Editing a nanobody against a Spiroplasma YlxR domain protein

The target, a YlxR domain-containing protein from Spiroplasma: MVNKQIILRKDVASNKMYPKQEMIRIVKNNEGQIFIDLSKKANGRGAYLKPDPQAVEKIKKTRALERCLKVKITPEIYDLILKEINDNWD

The starting binder, a 123-residue nanobody: QVKLEESGGGSVQAGGSLRLSCAASGHFSSDPRMGWFRQVPGKEREGVARIKLDVGLKWYADSVRDRFTISQDNAKNTVYLQMNSLKLEDTAIYYCTLKQRDPYDPSKFISVWGQGTQVTVSS

Here is the predicted structure of the unmutated complex.
């Protein structure tokens, strides 16, 4: 049995490469719905984000998530991401 | 009700290694997340590493990434923190934590904290 290699993906907040297992995936599916895909198996266009406390502020300033998903990201979606990051520590 | 049983702390010279363990007894509710915070007396506690047990998502503080590794043993409801290349600044009390949805109100999370384990790194 071949062990799974560490798969790296670009963190849209920092543009640095990190293991996929250390990031959350934000997906836009074929119906245009945007959600957090923790399983990393949902169909659609995805972006990876390292869930650091300041990640949401960084991607708001750079609009990196909007560019990656090719869609406007509403404040409600940013709040959902922020809640997921904060719920891990609080 | 889940209880946390911590082990693995102690003293080590700089550059050395320690492995912390945290076993959860009882039944998890949904979305269980385990990990460690650490605290030096007189300073704010800081997150070290965490793992979402159901999907294996891992997080590390920048100060420990590439030196510490969090892992899980699903069969034993246990997480491990392998701490390599230890530095003097890693000296702290390390607290295992569990955060999961409240089984009586799943819209809310509840947290359980261990008693803490001293890690001392000396030159």
């Amino acid at each position: 049995m071949v062990n799974k290699q560490i798969i790296l993906r670009k963190d849209v907040a920092s543009n640095k490469m990190y293991p996929k297992q250390e990031m959350i995936r934000i997906v836009k599916n074929n119906e245009g719905q945007i959600f957090i895909d923790l399983s990393k198996k949902a169909n659609g266009r995805g972006a990876y984000l390292k869930p650091d406390p300041q990640a949401v502020e960084k991607i708001k300033k750079t609009r990196a998530l909007e560019r990656c998903l090719k869609v406007k990201i509403t404040p409600e979606i940013y709040d959902l991401i922020l809640k997921e990051i904060n719920d891990n520590w609080d | 009700q889940v209880k946390l049983e911590e082990s693995g702390g102690g003293s080590v010279q700089a550059g050395g290694s320690l492995r912390l363990s945290c076993a959860a007894s009882g039944h998890f509710s949904s979305d269980p997340r385990m990990g460690w915070f650490r605290q030096v007396p007189g300073k704010e506690r800081e997150g070290v590493a965490r793992i979402k047990l159901d999907v294996g998502l891992k997080w590390y503080a920048d100060s420990v990434r590439d030196r510490f590794t969090i892992s899980q043993d699903n069969a034993k409801n246990t997480v491990y923190l392998q701490m390599n290349s230890l530095k003097l600044e890693d000296t702290a009390i390390y607290y295992c934590t569990l955060k999961q949805r409240d089984p009586y109100d799943p819209s809310k999370f509840i947290s359980v904290w261990g008693q803490g384990t001293q890690v001392t790194v000396s030159s």

The site had two main parts. The target's acidic tail, Glu84 to Asp90, met side chains from all three of the nanobody's binding loops (CDRs), while target Gln21 to Met23 lay against CDR2 and the adjoining framework. Numbering runs sequentially along each chain and follows no antibody scheme. All structures and binding effects here were computed, not measured.

1. K52N+K99R was expected to enhance affinity over the start. In CDR2, Asn52 gave up a salt bridge to target Glu84. In CDR3, Lys99 had reached only target Asp90, whereas Arg99 formed a salt bridge there and hydrogen-bonded to the backbone of Asp87 and Trp89. Arginine's broad, charged tip probably outweighed the loss, though neither edit was tested alone. This candidate became the working design.

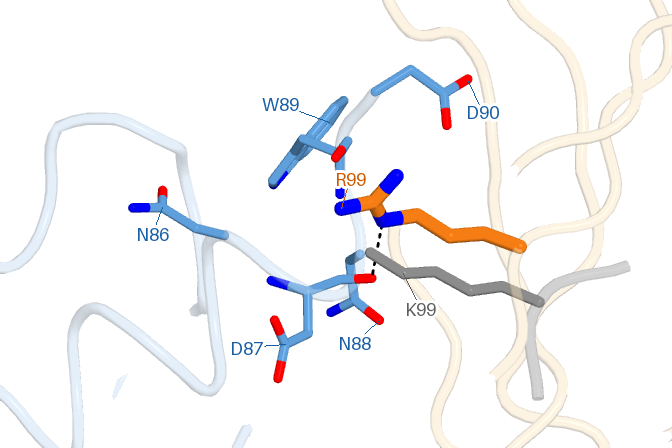
K99R near target Asp87, Trp89 and Asp90, with the old side chain gray, the new one orange and the target blue. Here and below, any dashes link polar atoms that lie close in one sampled model; the text goes by what most predictions agree on, which may be fewer bonds.

2. R50W+S107G was expected to reduce affinity sharply. Arg50 in CDR2 had bonded to the target's Asp90 and Asn88 backbone, while Ser107 in CDR3 only grazed target Lys83. No reliable complex emerged, perhaps because bulky, neutral tryptophan could not replace the charge pairing.

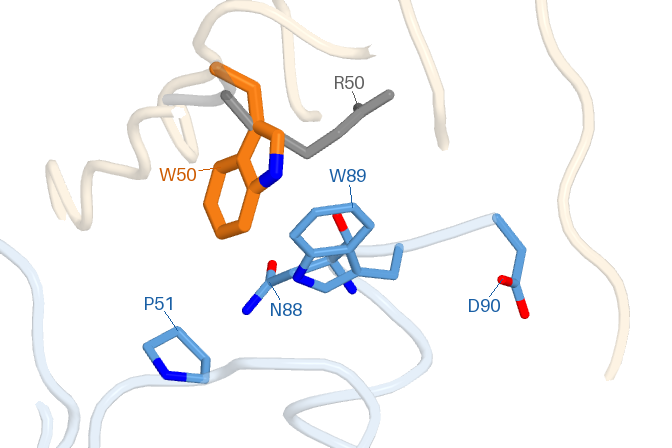
R50W beside target Asn88, Trp89 and Asp90.

3. With R33Y+R101E, a large reduction in affinity was expected, and the binding arrangement was uncertain. Arg33 in CDR1 had engaged target Glu84 and Asn88. Although Arg101 in CDR3 had sat near the target's like-charged Lys83, reversing its charge may have suited the acidic surroundings poorly.

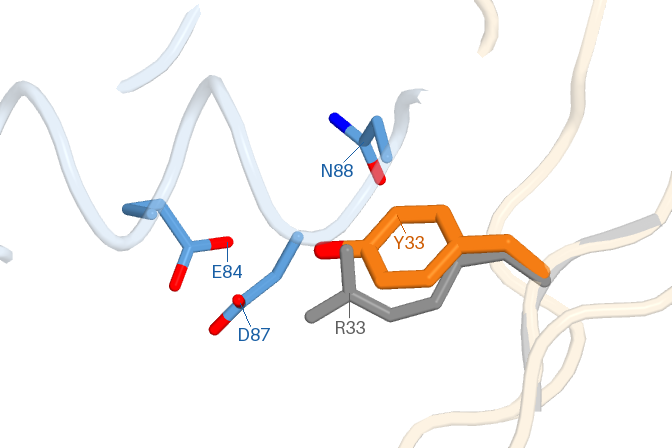
R33Y overlaid on the earlier pose, with target Glu84, Asp87 and Asn88.

4. R101G+S107E was expected to reduce affinity greatly. Both binder positions had been near target Lys83 without bonding to it, so the contacts did not explain the result. The candidate, now less positively charged, could not be placed reliably.

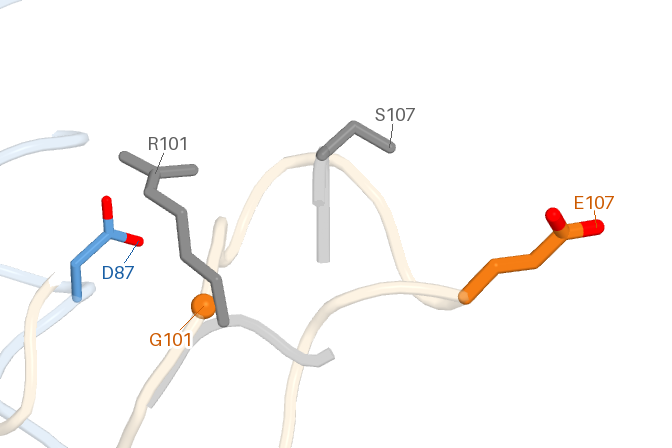
R101G+S107E on the earlier pose, near target Asp87.

5. For R99V+R101N+F109Y, the expectation was much lower affinity. Valine could not reproduce Arg99's bonds to the target's tail, and tyrosine added a hydroxyl where Phe109 had rested against target Asp87. With no dependable structure, these CDR3 edits could not be disentangled.

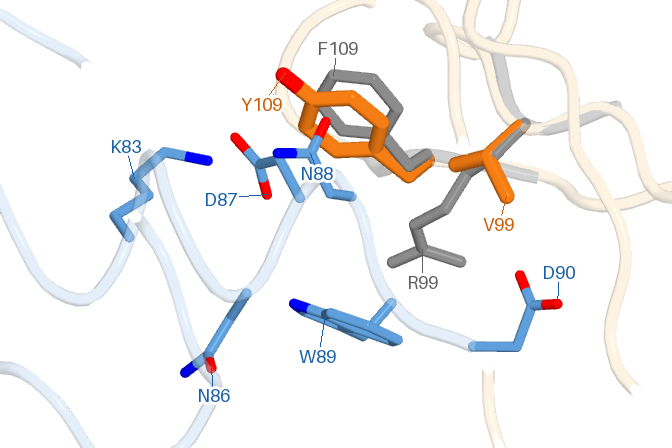
R99V+F109Y on the earlier pose, with target Asp87, Trp89 and Asp90.

6. R33H+W59D+S111K was expected to reduce affinity steeply, and its placement was unresolved. Trp59 in CDR2 had lain against target Pro51 and Trp89 and hydrogen-bonded to Asp52, which an aspartate might repel. The other edits removed binder side chains bonded to target Glu84, Asn88 and Asp90.

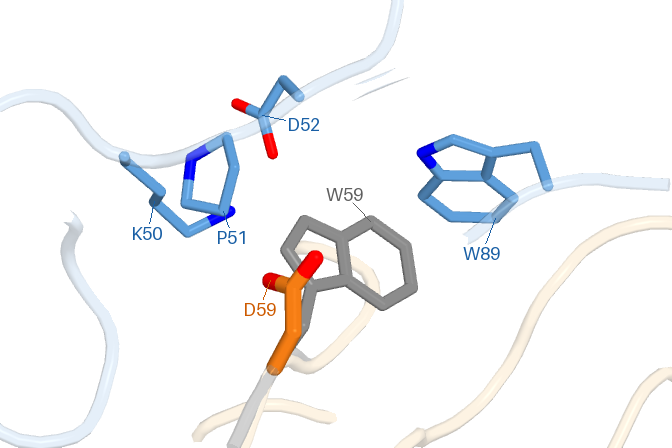
W59D on the earlier pose, among target Pro51, Asp52 and Trp89.

7. Expected affinity fell a long way with R50Y+S111R. The binder's Arg50 and Ser111 had both bonded to target Asp90. A new arginine in CDR3 apparently could not replace the one lost from CDR2, though the model was too uncertain to show why.

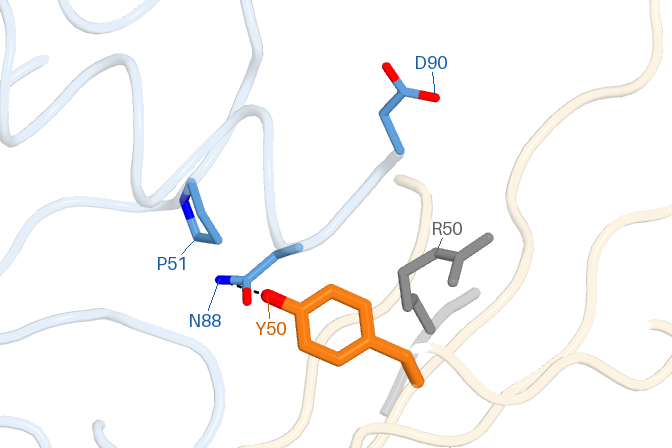
R50Y beside target Pro51, Asn88 and Asp90.

8. L57W+T97A+S107V was expected to reduce affinity severely and gave no convincing complex. Leu57 in CDR2 had nestled against target Glu22 and Met23, where tryptophan may have been too large. The two edited CDR3 residues had only brushed the target.

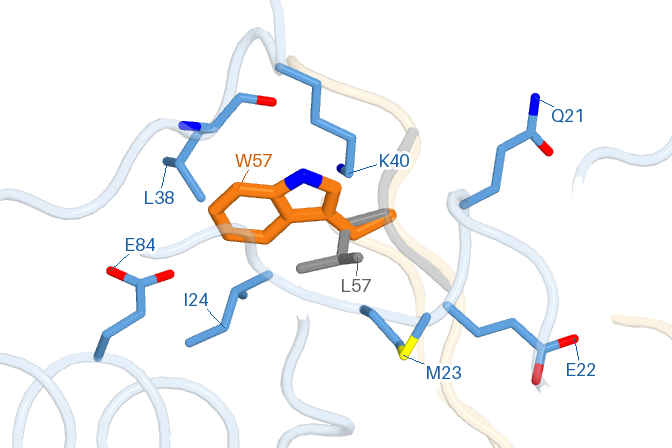
L57W on the earlier pose, near target Glu22, Met23 and Ile24.

9. L57M+R99V was expected to reduce affinity. The binder's Met57 kept contact with target Met23 and exchanged Glu22 for Ile24 and Pro51. Val99 scarcely reached the tail, and binder Ser111 and Trp113 lost their hold on target Asp90, making that region the likelier source of the loss.

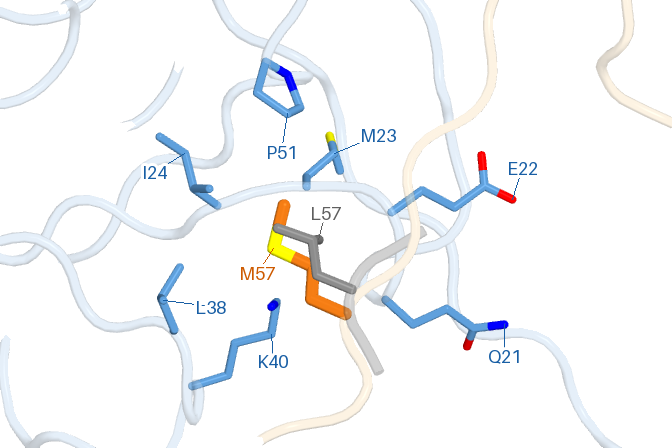
L57M among target Met23, Ile24 and Pro51.

10. L57K+R101K brought a large expected reduction in affinity, with no trustworthy placement. Lys57 put a charge where leucine had offered target Met23 a nonpolar surface. Lys101 kept its predecessor's charge but lacked its hydrogen-bonding range. Either could have mattered.

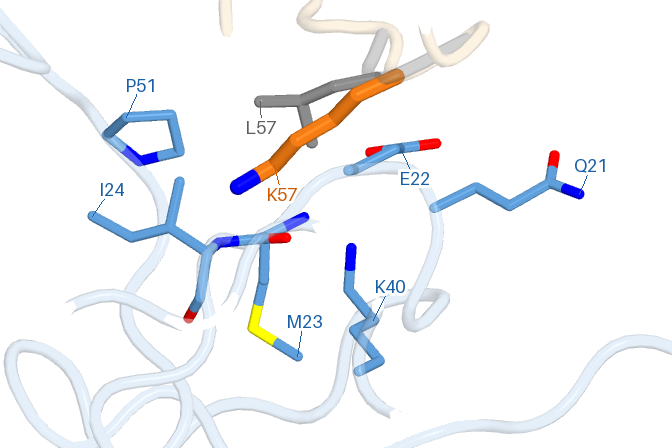
L57K on the earlier pose, beside target Glu22 and Met23.

11. L57F+K58I+R99E was expected to reduce affinity heavily. The binder's Glu99 put an acid where arginine had paired with target Asp90, suggesting repulsion. The geometry was too uncertain to judge the CDR2 edits beside target Gln21 to Met23.

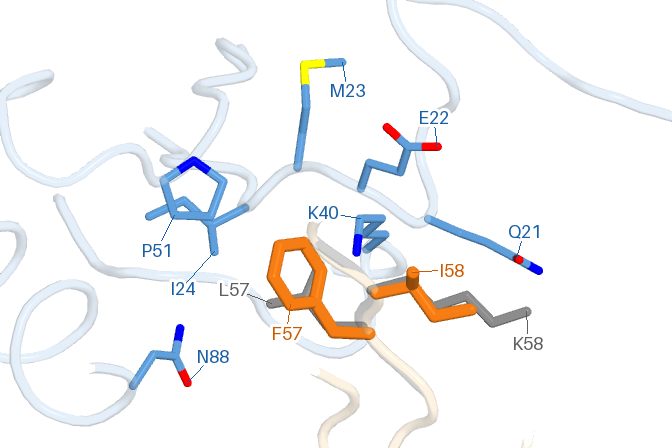
L57F+K58I on the earlier pose, along target Gln21 to Ile24.

12. N52R+S111G was expected to enhance affinity greatly. Where Asn52 had made no lasting contact, the longer, charged Arg52 formed a salt bridge with target Glu84 and a hydrogen bond to Asn88. Gly111 gave up a bond to target Asp90. The binder shifted, bringing its Val55 against target Leu38 and moving its Arg33 onto the backbone of target Asp87 and Asn88. Both edits were carried into the working design.

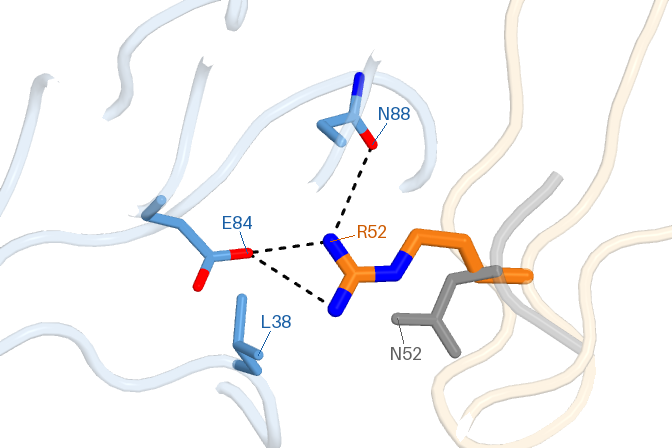
N52R with target Leu38, Glu84 and Asn88.

13. R52L+K58I was expected to reduce affinity substantially. Leu52 lost arginine's bonds to target Glu84 and Asn88, and binder Arg101 lost a salt bridge it had by then formed with target Asp87. Ile58 kept a backbone hydrogen bond to target Gln21 and added packing, apparently too little to compensate.

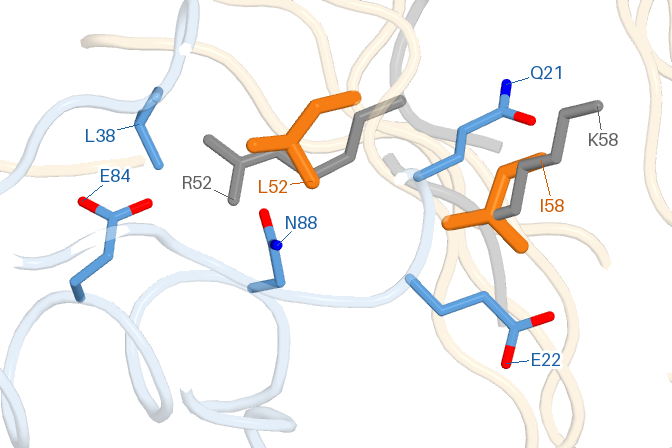
R52L+K58I with target Gln21, Glu22, Glu84 and Asn88.

14. Far lower affinity was expected from R50T+R101K+F109L. Thr50 lost the bond to the target's Asn88 backbone, Lys101 lost the bridge to target Asp87, and Leu109 touched Asp87 in place of Asp90. The binder shifted and gained contacts with target Pro51, Asp52 and Trp89, which seemingly did not repay those losses.

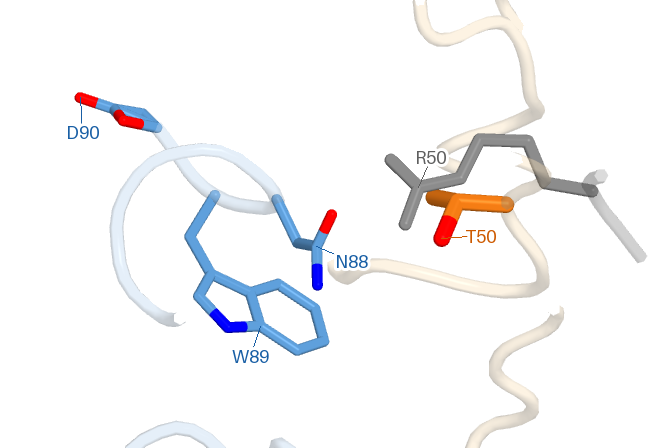
R50T near target Asn88, Trp89 and Asp90.

15. R50Y+L57V was expected to reduce affinity sharply, and no clear binding mode emerged. The binder lost the arginine bonded to the target's Asn88 backbone, and valine may have been too short to cover target Glu22 and Met23.

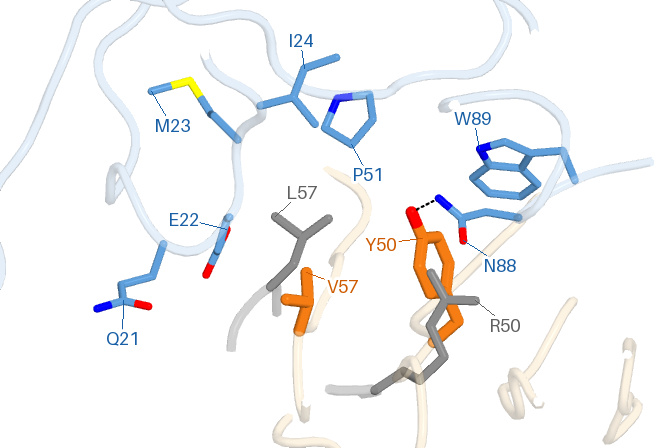
R50Y+L57V with target Glu22, Met23, Asn88 and Trp89.

16. S29G+R33K+K58L was expected to enhance affinity. Lys33 kept the bonds to the backbone of target Asp87 and Asn88 and added Asp90, its compact charged tip plausibly fitting among the backbone oxygens. Leu58 retained the backbone bond to target Gln21 and also leaned against that residue. Binder position 29 made no stable contact before or after. All three edits entered the working design.

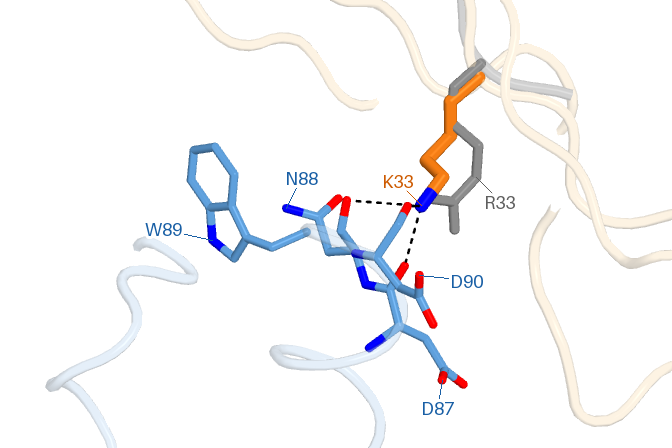
R33K beside target Asp87 to Asp90.

17. For R52K+L58I, a large reduction in affinity was expected. Lys52 bridged to target Asp87 as well as Glu84, and Ile58 kept leucine's contacts, so the local picture offered little explanation. However, the binder shifted, parting its Lys33 from the target's Asn88 backbone and its Arg101 from target Asp87, which may account for the cost.

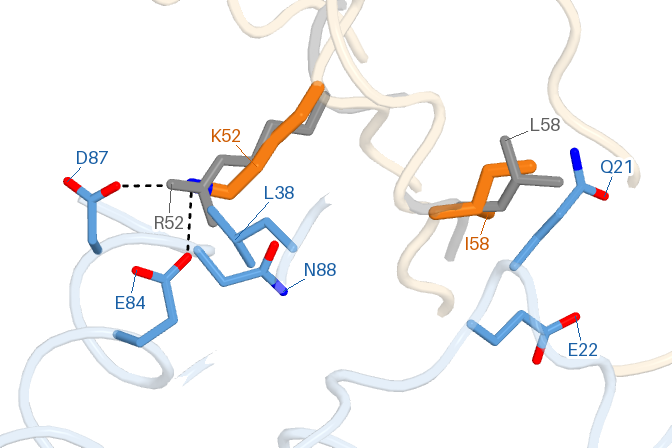
R52K+L58I with target Gln21, Glu84 and Asp87.

Candidate 16 was the best overall, with predicted affinity far above the start. Its net edits were S29G+R33K+K52R+K58L+K99R+S111G.

Its sequence: QVKLEESGGGSVQAGGSLRLSCAASGHFGSDPKMGWFRQVPGKEREGVARIRLDVGLLWYADSVRDRFTISQDNAKNTVYLQMNSLKLEDTAIYYCTLRQRDPYDPSKFIGVWGQGTQVTVSS

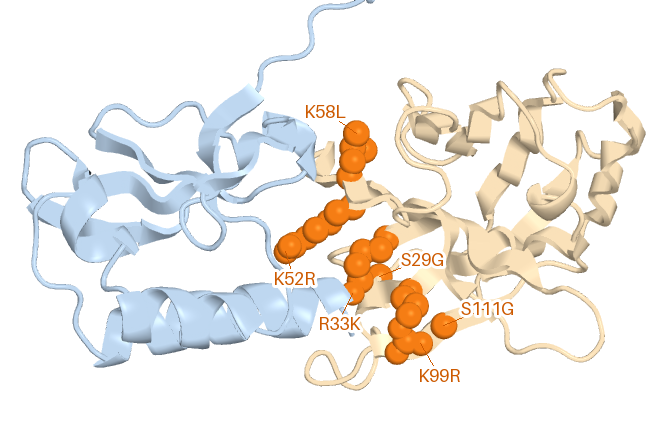
The final complex, with the target pale blue, the binder pale orange and side chains that differ from the start as orange spheres.

The predictions favored a binder that surrounded the target's acidic tail with positive hydrogen-bond donors: Lys33 for the tail's backbone, Arg52 for target Glu84, Arg99 for target Asp90 and Arg101 for target Asp87. Broad side chains added packing, with binder Arg50 and Trp59 against target Trp89 and binder Phe109 against target Asp87 and Asp90. Elsewhere, modest nonpolar residues were preferred: binder Val55 on target Leu38, and binder Leu57 and Leu58 along target Gln21 to Met23, supported by a salt bridge from framework Arg65 to target Glu22.

The predictions disfavored adding acids to the binding loops, replacing the binder's Leu57 or its arginines at 50, 52, 99 and 101, and putting isoleucine at 58. Because edits always came in groups, each preference remains an inference. Charge alone did not seem sufficient, since the favored choice between lysine and arginine varied with position.